Nanobody mutations against a PNPOx-family protein, and how each was predicted to fare

The target is a pyridoxamine 5'-phosphate oxidase family protein from Intrasporangiaceae, and the sequence used may be a single domain of it. The binder is a nanobody, numbered sequentially along the chain shown.

Target sequence: MTRGDGVVSKIGREESWQLLRSTSFGRIGYRLRGRTRITPVNYVVDGSRIVFRTAEGSKFFALKIEDDVALQTDHYDEDHAWSVLVHGIAREITDEPGTADVVARLRPWVPTRKDHVFAIDVDKVRGRRFVLDRSPDWAI
Starting nanobody: QVQLVESGGGLVQPRGSLRLSCAASGFTSSIYLMSWYRQAPGKEREMVSTIQSKGGIINYSDSVKGRFTISRDNAKNTVYLHMNSLKPEDTAVYYCNAPTIRNSPWGQGTQVTVSS

Predicted complex (target, then binder):
């Protein structure tokens, strides 16, 4: 391994947002009854917000009670990966002006009724790139 | 080596139009997003528009919505920015960006000047 080869490197805020915009699939982390939950989510970036749809159910009610959330997305191949982690506050926007236009860009991951639309007002964005060399470099 | 080359900038009168192009070459990884940014003198670089290569999701900054249109030709790995109703405030160097799994390369930029 060459010294200073950057096995893990930080991605700046602007580039992290571009990576978020480059895909529409991730995982949302939230709290339900004192437990941390992680579920898949189909999302779209709208300005500085992240918008997703959810049906009525445990996730919807959990987000109404505890709005502190995380969202993560990534991409990898045999040799490289990037990961972006977002922290923020989830807020329902179902009835706000302009929401219908944003929702039209969402693709349902699972066929469901269109019940509720949430936006994550982003507090922190953190991105990293990884070298996933086939060499034994498991310490990352 | 990954390269992004912008072209199509120039001097234009207010309410005029320009078409910028960004050609991508040398990529060994898939390009999932291509973007236009701009930087006016003394200002921070700002996003203008983005387009996903799959799914077709397009974003515009509020300052250009309704006046600018982004489009892409996947066969040529080229993205276009059609700029209409240009204002002096649109004067800037316009940059192309295309993040990949390895890095996030930028072009050298093309100058757009809208006379006042």
């Amino acid at each position: 391994m060459t010294r200073g080869d950057g096995v893990v490197s930080k991605i700046g805020r602007e580039e992290s947002w571009q990576l978020l915009r480059s895909t529409s699939f991730g995982r949302i982390g939230y709290r339900l009854r004192g437990r941390t939950r992680i579920t898949p989510v189909n999302y779209v970036v709208d300005g500085s917000r992240i918008v997703f749809r959810t049906a009525e159910g445990s996730k919807f009610f959990a987000l109404k009670i505890e709005d502190d959330v995380a969202l993560q997305t990534d991409h990898y191949d045999e040799d490289h990966a990037w990961s972006v982690l977002v922290h923020g506050i989830a807020r329902e926007i179902t009835d706000e002006p302009g929401t219908a236009d944003v929702v039209a860009r969402l693709r349902p991951w699972v066929p469901t009724r269109k019940d509720h639309v949430f936006a994550i007002d982003v507090d922190k964005v953190r991105g990293r790139r990884f070298v996933l060399d086939r060499s034994p470099d498991w310490a990352i | 080596q990954v390269q992004l080359v912008e072209s199509g900038g120039g001097l234009v009168q207010p309410r005029g139009s320009l078409r910028l192009s960004c050609a991508a070459s040398g990529f060994t990884s898939s390009i999932y997003l291509m973007s236009w940014y701009r930087q006016a003198p003394g200002k921070e670089r700002e996003m203008v528009s983005t387009i996903q290569s799959k799914g077709g999701i397009i974003n515009y900054s509020d300052s250009v919505k309704g006046r600018f249109t982004i489009s892409r030709d996947n066969a040529k790995n080229t993205v276009y920015l059609h700029m209409n109703s240009l204002k002096p405030e649109d004067t800037a160097v316009y940059y192309c960006n295309a993040p990949t799994i390895r890095n996030s390369p930028w072009g050298q930029g093309t100058q757009v000047t809208v006379s006042s």

Everything said here about binding, poses and contacts alike, comes from computed structure predictions and not from any measurement.

The first candidate carried I57P in CDR2 with N103P and S104A in CDR3. In the template, I57 packed against the target's V44, N103 made a backbone H-bond to the target's R129, and S104 sat against the target's E15. With all three mutations the nanobody was a much poorer predicted binder, and the template stayed as it was. The model could not place the complex with confidence, so there were no new contacts to read. Proline's rigid ring at 57 may have disturbed the shape of CDR2, but the three changes can't be separated.

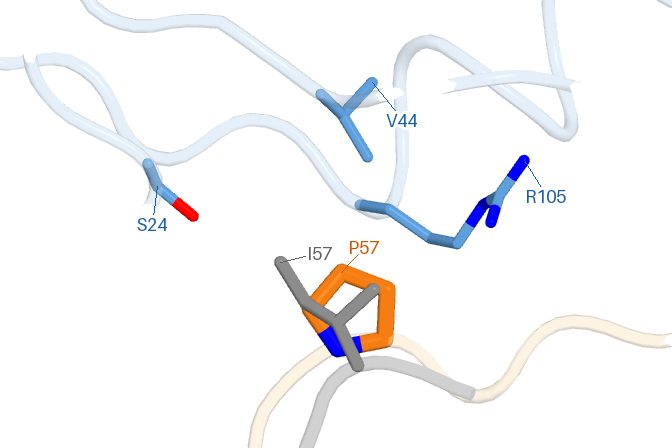
Close-up of I57P laid onto the earlier design's pose, with the old side chain in gray, the new one in orange and target residues S24, V44 and R105 in blue. Dashes in these pictures mark polar contacts in a single prediction; the text goes by what most predictions agree on, which may be fewer bonds.

Next came G55F in CDR2 with N97G and R102K in CDR3. G55 had only a marginal contact with the target's R107, and N97 an equally slight one with Q18. R102 did more, lying against H80 and making a backbone H-bond to R129. This candidate was a poorer predicted binder than the template, which was kept. Again no reliable pose came out. K102 preserved the positive charge, so lost charge can't be the explanation there. Phenylalanine at 55 added bulk near R107 without any polar group to pair with it, which is one possible reason.

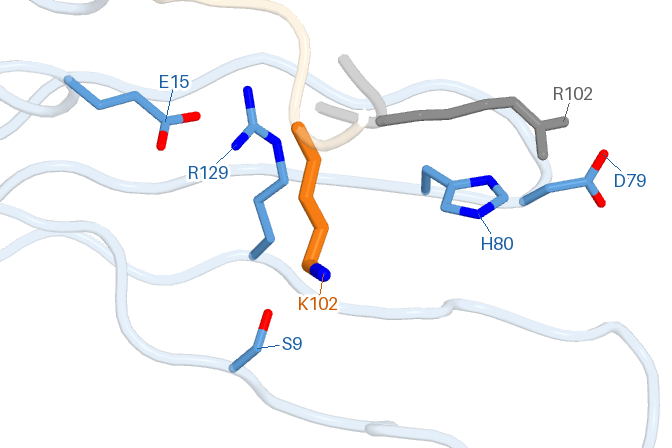
Close-up of R102K laid onto the earlier design's pose, with target residues S9, E15, D79, H80 and R129.

The third candidate combined S35E in CDR1, I58L in CDR2 and S104D in CDR3. S35 had been H-bonded to the target's Q18, I58 grazed R105, and S104 packed on E15. The result was a far poorer predicted binder, and the mutations were dropped. The complex was not predicted confidently. D104 would have put a negative charge beside the negatively charged E15, and that repulsion probably didn't help, though E35 and L58 may share the blame.

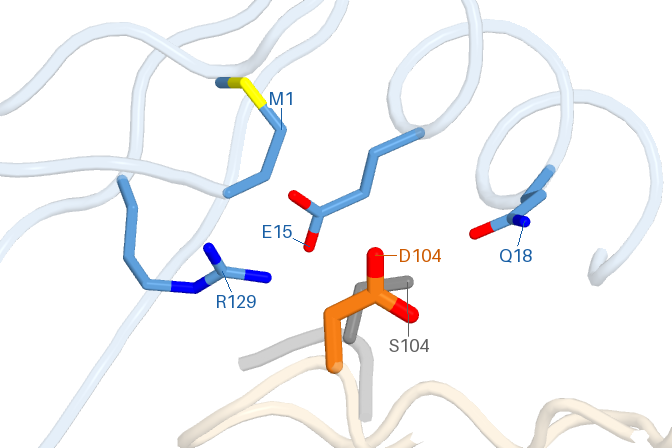
Close-up of S104D, with target residues M1, E15, Q18 and R129.

Then three neighbors in CDR3 changed at once: I101V, R102L and N103D. I101 had the widest reach of any binder residue, covering the target's Y76, D77, H80, A81 and W82, with a backbone H-bond to R129. R102 packed on H80, and both R102 and N103 added backbone H-bonds to R129. Compared with the template, the triple change was a poorer predicted binder and went no further. No trustworthy pose was available for it. Valine is smaller than isoleucine, so it may have covered less of that broad surface.

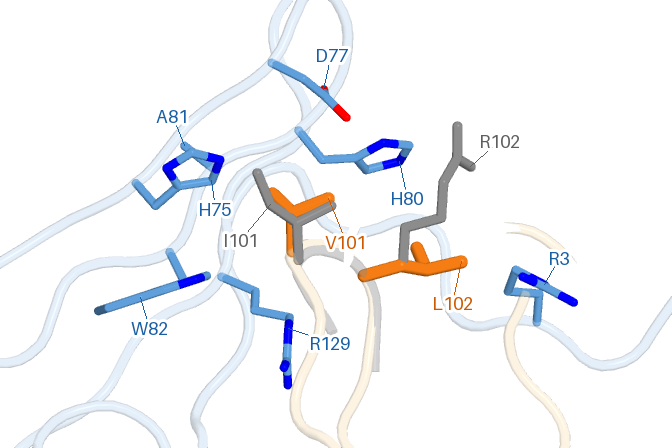
Close-up of I101V and R102L, with target residues R3, H75, D77, H80, A81, W82 and R129.

Q52K in CDR2 and T100W in CDR3 were tried together. The side chain of Q52 H-bonded to the backbone of the target's R21 and packed on S22, while T100 used its own backbone to H-bond to R129. This pair made a much poorer predicted binder, so Q52 and T100 stayed. The prediction gave no dependable arrangement of the two proteins. Tryptophan is far larger than threonine and may simply have been too bulky for that part of the loop, but K52 could have done harm as well.

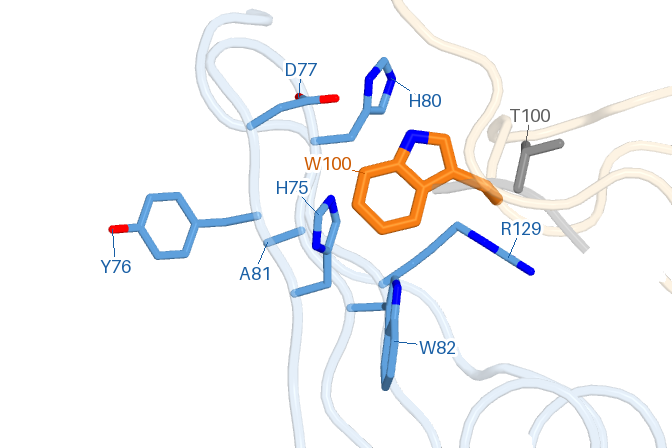
Close-up of T100W, with target residues H75, Y76, D77, H80, A81, W82 and R129.

The following candidate had Y32R in CDR1 and I58T in CDR2. Y32 had packed on the target's H75, and I58 had only a faint contact with R105. It was a better predicted binder, and both mutations were carried into the template. R32 still packed on H75 and also H-bonded to T23, while T58 made a backbone H-bond to R105. Arginine is long and polar, which probably let it do both jobs at 32. The two changes arrived together, so neither can claim the gain alone.

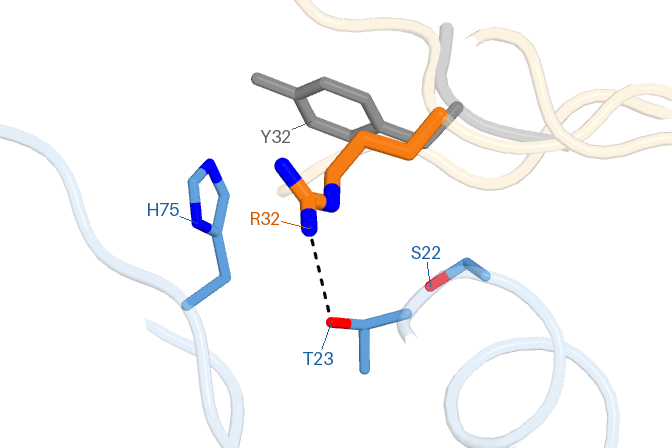
Close-up of Y32R, with target residues S22, T23 and H75.

On that new template, L33F in CDR1, Q52G in CDR2 and I101D in CDR3 were combined. L33 packed on the target's Q18, R21 and S22. Q52 now H-bonded to S24 as well as to the backbone of R21, and I101 had added H75 to its earlier contacts. The candidate was a far poorer predicted binder, and none of it was retained. The model offered no pose worth interpreting. D101 would have brought a negative charge close to D77 and to the nonpolar surface of A81 and W82, a likely problem, though not one the trial isolates.

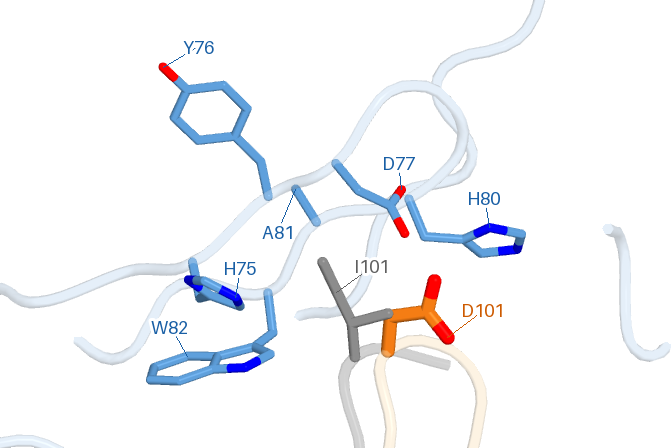
Close-up of I101D laid onto the earlier design's pose, with target residues H75, Y76, D77, H80, A81 and W82.

Q52L, T100D and I101T followed. The template's Q52 H-bonded to S24 and the backbone of R21, T100 made its backbone H-bond to R129, and I101 covered the stretch from H75 to W82. Together these mutations gave a much poorer predicted binder, and the template did not change. Here too the placement was uncertain. Leucine's side chain can't H-bond, so both of Q52's polar contacts would have been lost, which plausibly contributed.

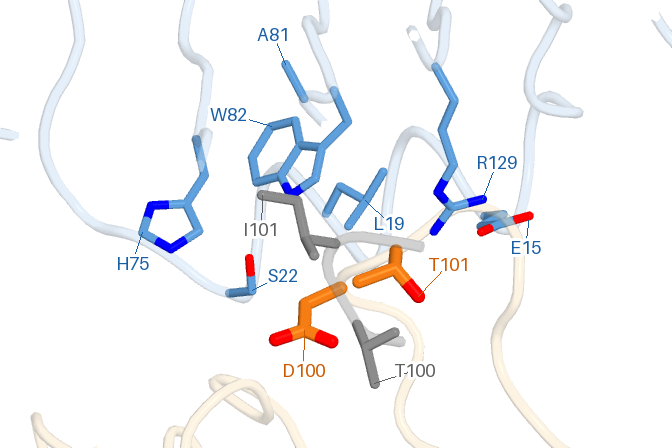
Close-up of I101T and T100D laid onto the earlier design's pose, with target residues E15, L19, S22, H75, A81, W82 and R129.

I57Q in CDR2 was paired with T100Y in CDR3. By this point I57 made only light contacts with the target's S24, V44 and R105, and T100 still held its backbone H-bond to R129. The double mutant was a far poorer predicted binder and was set aside. Its pose was too uncertain to say what replaced those contacts. Glutamine puts a polar group where a nonpolar side chain had faced V44, which may be part of it, but Y100 changed at the same time.

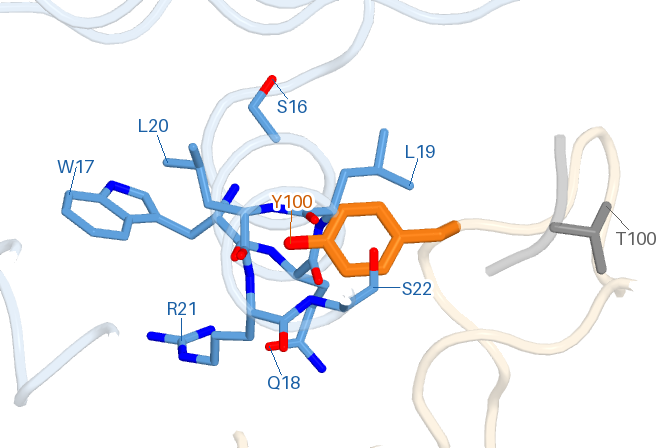
Close-up of T100Y laid onto the earlier design's pose, with target residues S16, W17, Q18, L19, L20, R21 and S22.

The next set was conservative on paper: R32K in CDR1, with Q52N and I57L in CDR2. R32 H-bonded to T23 and packed on H75, Q52 H-bonded to S24 and the R21 backbone, and I57 lightly touched S24, V44 and R105. Even so, this was a much poorer predicted binder, and the template kept all three residues. This time the contacts could be read. K32 made only weak contacts with S22 and H75, N52 had no lasting contact with the target, and L57 kept just a slight one with R105. Asparagine carries the same amide as glutamine on a shorter side chain, so it probably fell short.

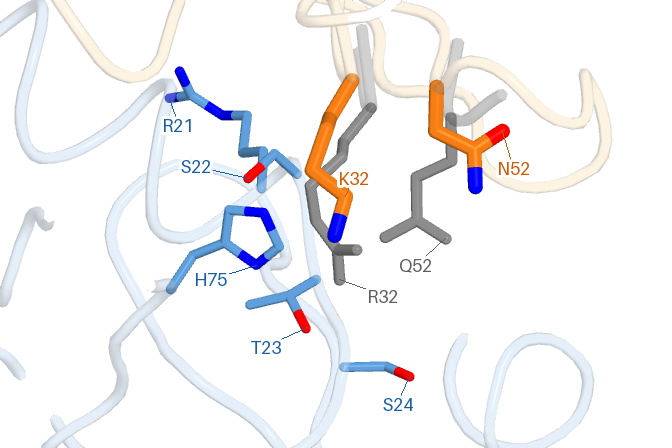
Close-up of Q52N and R32K, with target residues R21, S22, T23, S24 and H75.

I101M and N103P were then made together in CDR3. I101 packed along H75, Y76, D77, H80, A81 and W82 and had a backbone H-bond to R129, which N103 also contacted through its backbone. The pair was a far poorer predicted binder than the template, so I101 and N103 remained. Without a confident complex, the contacts don't explain the drop, and it can't be assigned to either mutation.

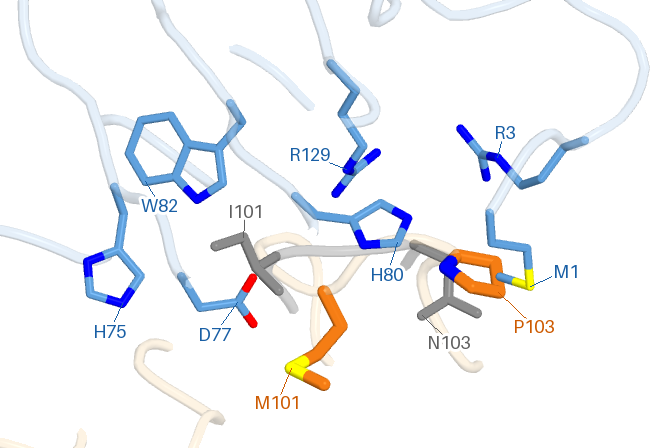
Close-up of I101M and N103P laid onto the earlier design's pose, with target residues M1, R3, H75, D77, H80, W82 and R129.

Another candidate had I57R in CDR2 with T100K and S104N in CDR3. The residues replaced were I57, with its light contacts to S24, V44 and R105; T100, with its backbone H-bond to R129; and S104, packed on E15. This was a much poorer predicted binder, and nothing was carried over. The predicted arrangement was unreliable once more. R57 would have placed a positive charge near the target's R105, and like charges repel, so that is a reasonable suspect among the three.

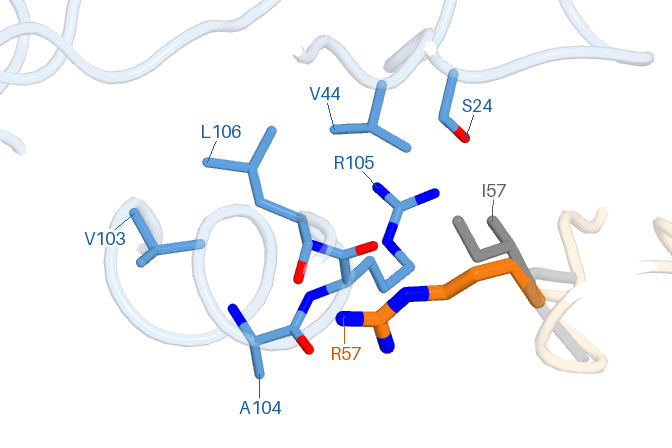
Close-up of I57R laid onto the earlier design's pose, with target residues S24, V44, V103, A104, R105 and L106.

N59H in CDR2 was combined with P99V and I101M in CDR3. N59 had H-bonded to the target's R105, P99 packed on Q18 and L19, and I101 held its broad patch plus the backbone H-bond to R129. This candidate was a better predicted binder, and H59, V99 and M101 joined the template. H59 packed on R21 and V45 instead of bonding to R105. V99 touched the same two residues as proline had, and M101 kept nearly all of isoleucine's contacts, losing only A81. R32 gained an H-bond to H75, while N103 lost its backbone H-bond to R129. Methionine is long and nonpolar, which may suit this patch, but the contacts don't show which mutation mattered most.

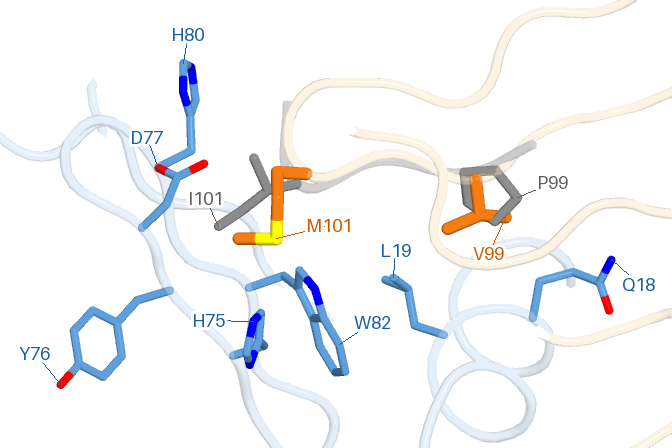
Close-up of I101M and P99V, with target residues Q18, L19, H75, Y76, D77, H80 and W82.

From there, L33Y in CDR1, T58S in CDR2 and R102L in CDR3 were tested. L33 packed on Q18, R21 and S22, and T58 made a backbone H-bond to R105. R102 now had a salt bridge with the target's D79 as well as an H-bond and packing to H80. The trio was a far poorer predicted binder, and the template held. No firm pose was obtained. An aromatic ring is bulkier than leucine's side chain, and may have fitted badly at 33, as F33 might have earlier, though each time other residues changed too.

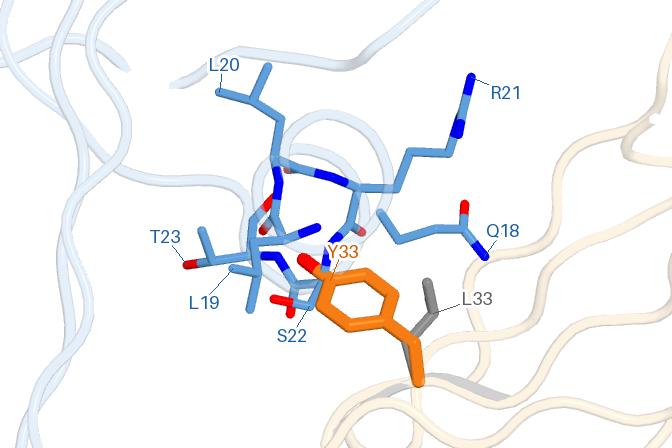
Close-up of L33Y laid onto the earlier design's pose, with target residues Q18, L19, L20, R21, S22 and T23.

H59N, V99L and M101V revisited the three positions changed most recently in the template. H59 packed on R21 and V45, V99 on Q18 and L19, and M101 on H75, Y76, D77, H80 and W82, with its backbone H-bond to R129. The outcome was a poorer predicted binder, and H59, V99 and M101 stayed. N59 H-bonded to the backbone of V45 and packed on it, and L99 matched valine's contacts. V101 kept the H-bond to R129 but packed only on H75. T100 and S104 lost their contacts with R129 and E15, while the framework's M47 gained one with R21. Valine's shorter side chain probably explains the shrunken patch at 101.

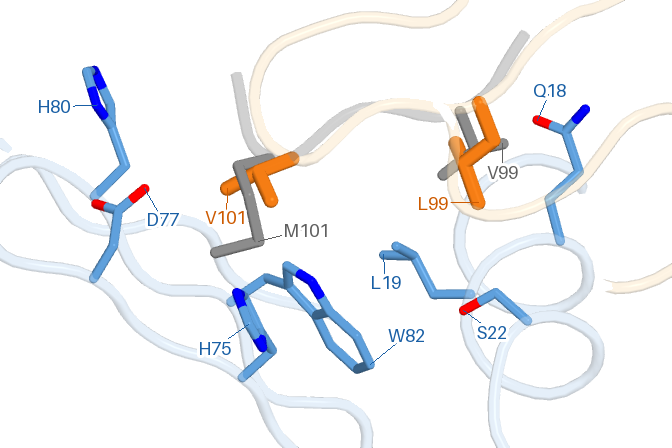
Close-up of M101V and V99L, with target residues Q18, L19, S22, H75, D77, H80 and W82.

G55Y in CDR2 came with R102L and N103P in CDR3. G55 barely met R107, R102 had its salt bridge with D79 and its contacts with H80, and N103 made only slight contacts with E15 and R129. The combination was a better predicted binder, and all three mutations entered the template. Y55 both H-bonded to and packed on R107, L102 kept only the packing on H80, and P103 packed on R129. M101 regained A81. There were losses too: V99 no longer reached L19, T100 its backbone H-bond to R129, or S104 its contact with E15. Tyrosine offers both a ring and a polar hydroxyl, which may be why it found a use for R107, but its share of the gain is unknown.

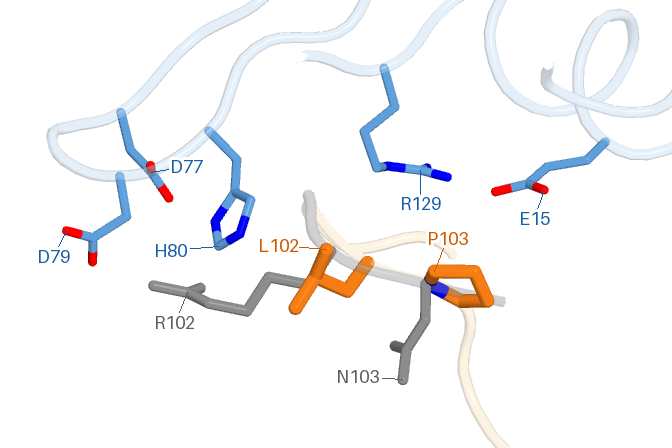
Close-up of R102L and N103P, with target residues E15, D77, D79, H80 and R129.

That last candidate was the best of all, and a far better predicted binder than the starting nanobody. It differs from the start by Y32R, G55Y, I58T, N59H, P99V, I101M, R102L and N103P.

Best nanobody: QVQLVESGGGLVQPRGSLRLSCAASGFTSSIRLMSWYRQAPGKEREMVSTIQSKYGITHYSDSVKGRFTISRDNAKNTVYLHMNSLKPEDTAVYYCNAVTMLPSPWGQGTQVTVSS

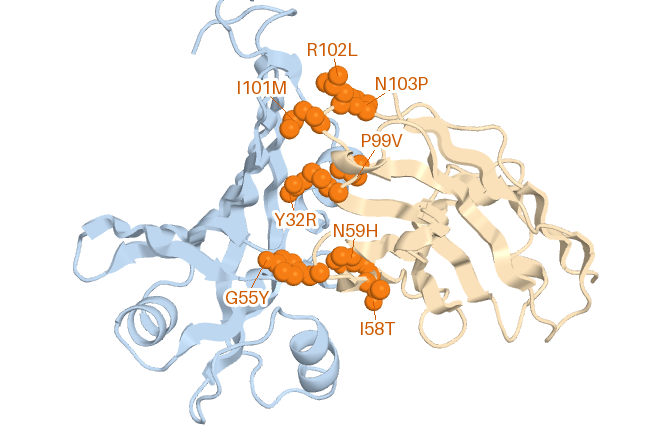
The whole final complex, with the target in pale blue, the binder in pale orange and the side chains that differ from the start as orange spheres.

So what does this target want from a binder? The predictions favor a long, nonpolar side chain at 101, lying across H75 to W82. Methionine was in both later improvements, although it also appeared in one much poorer candidate beside P103. Valine, threonine and aspartate turned up there only in poorer ones.

Position 52 looks the least forgiving. Glutamine H-bonds to S24 and to the backbone of R21 and T23, and every candidate that replaced it, with K, G, L or N, was much poorer. Near it, L33 packs on Q18, R21 and S22, and both aromatic replacements came in much poorer candidates. S35 and the framework's Y37 add H-bonds to Q18, with Y37 also bonding to E14. S35 is best left small and polar as far as one test with glutamate can show, and Y37 was never varied.

Around the edges, the predictions favor arginine at 32 for H75, tyrosine at 55 for R107, threonine at 58 for its backbone H-bond to R105, and histidine at 59 against R21 and V45. I57 and T100 are worth leaving alone: four different replacements at each all sat in much poorer candidates, even though their own contacts were modest. At 104, avoid a negative charge facing E15; alanine and asparagine fared no better in company.

Positions 102 and 103 depend on their surroundings. L102 and P103 each appeared twice in poorer candidates before featuring together in the best one, where they pack on H80 and R129. Since every candidate changed at least two residues, all of these are leads to test one mutation at a time, not settled rules.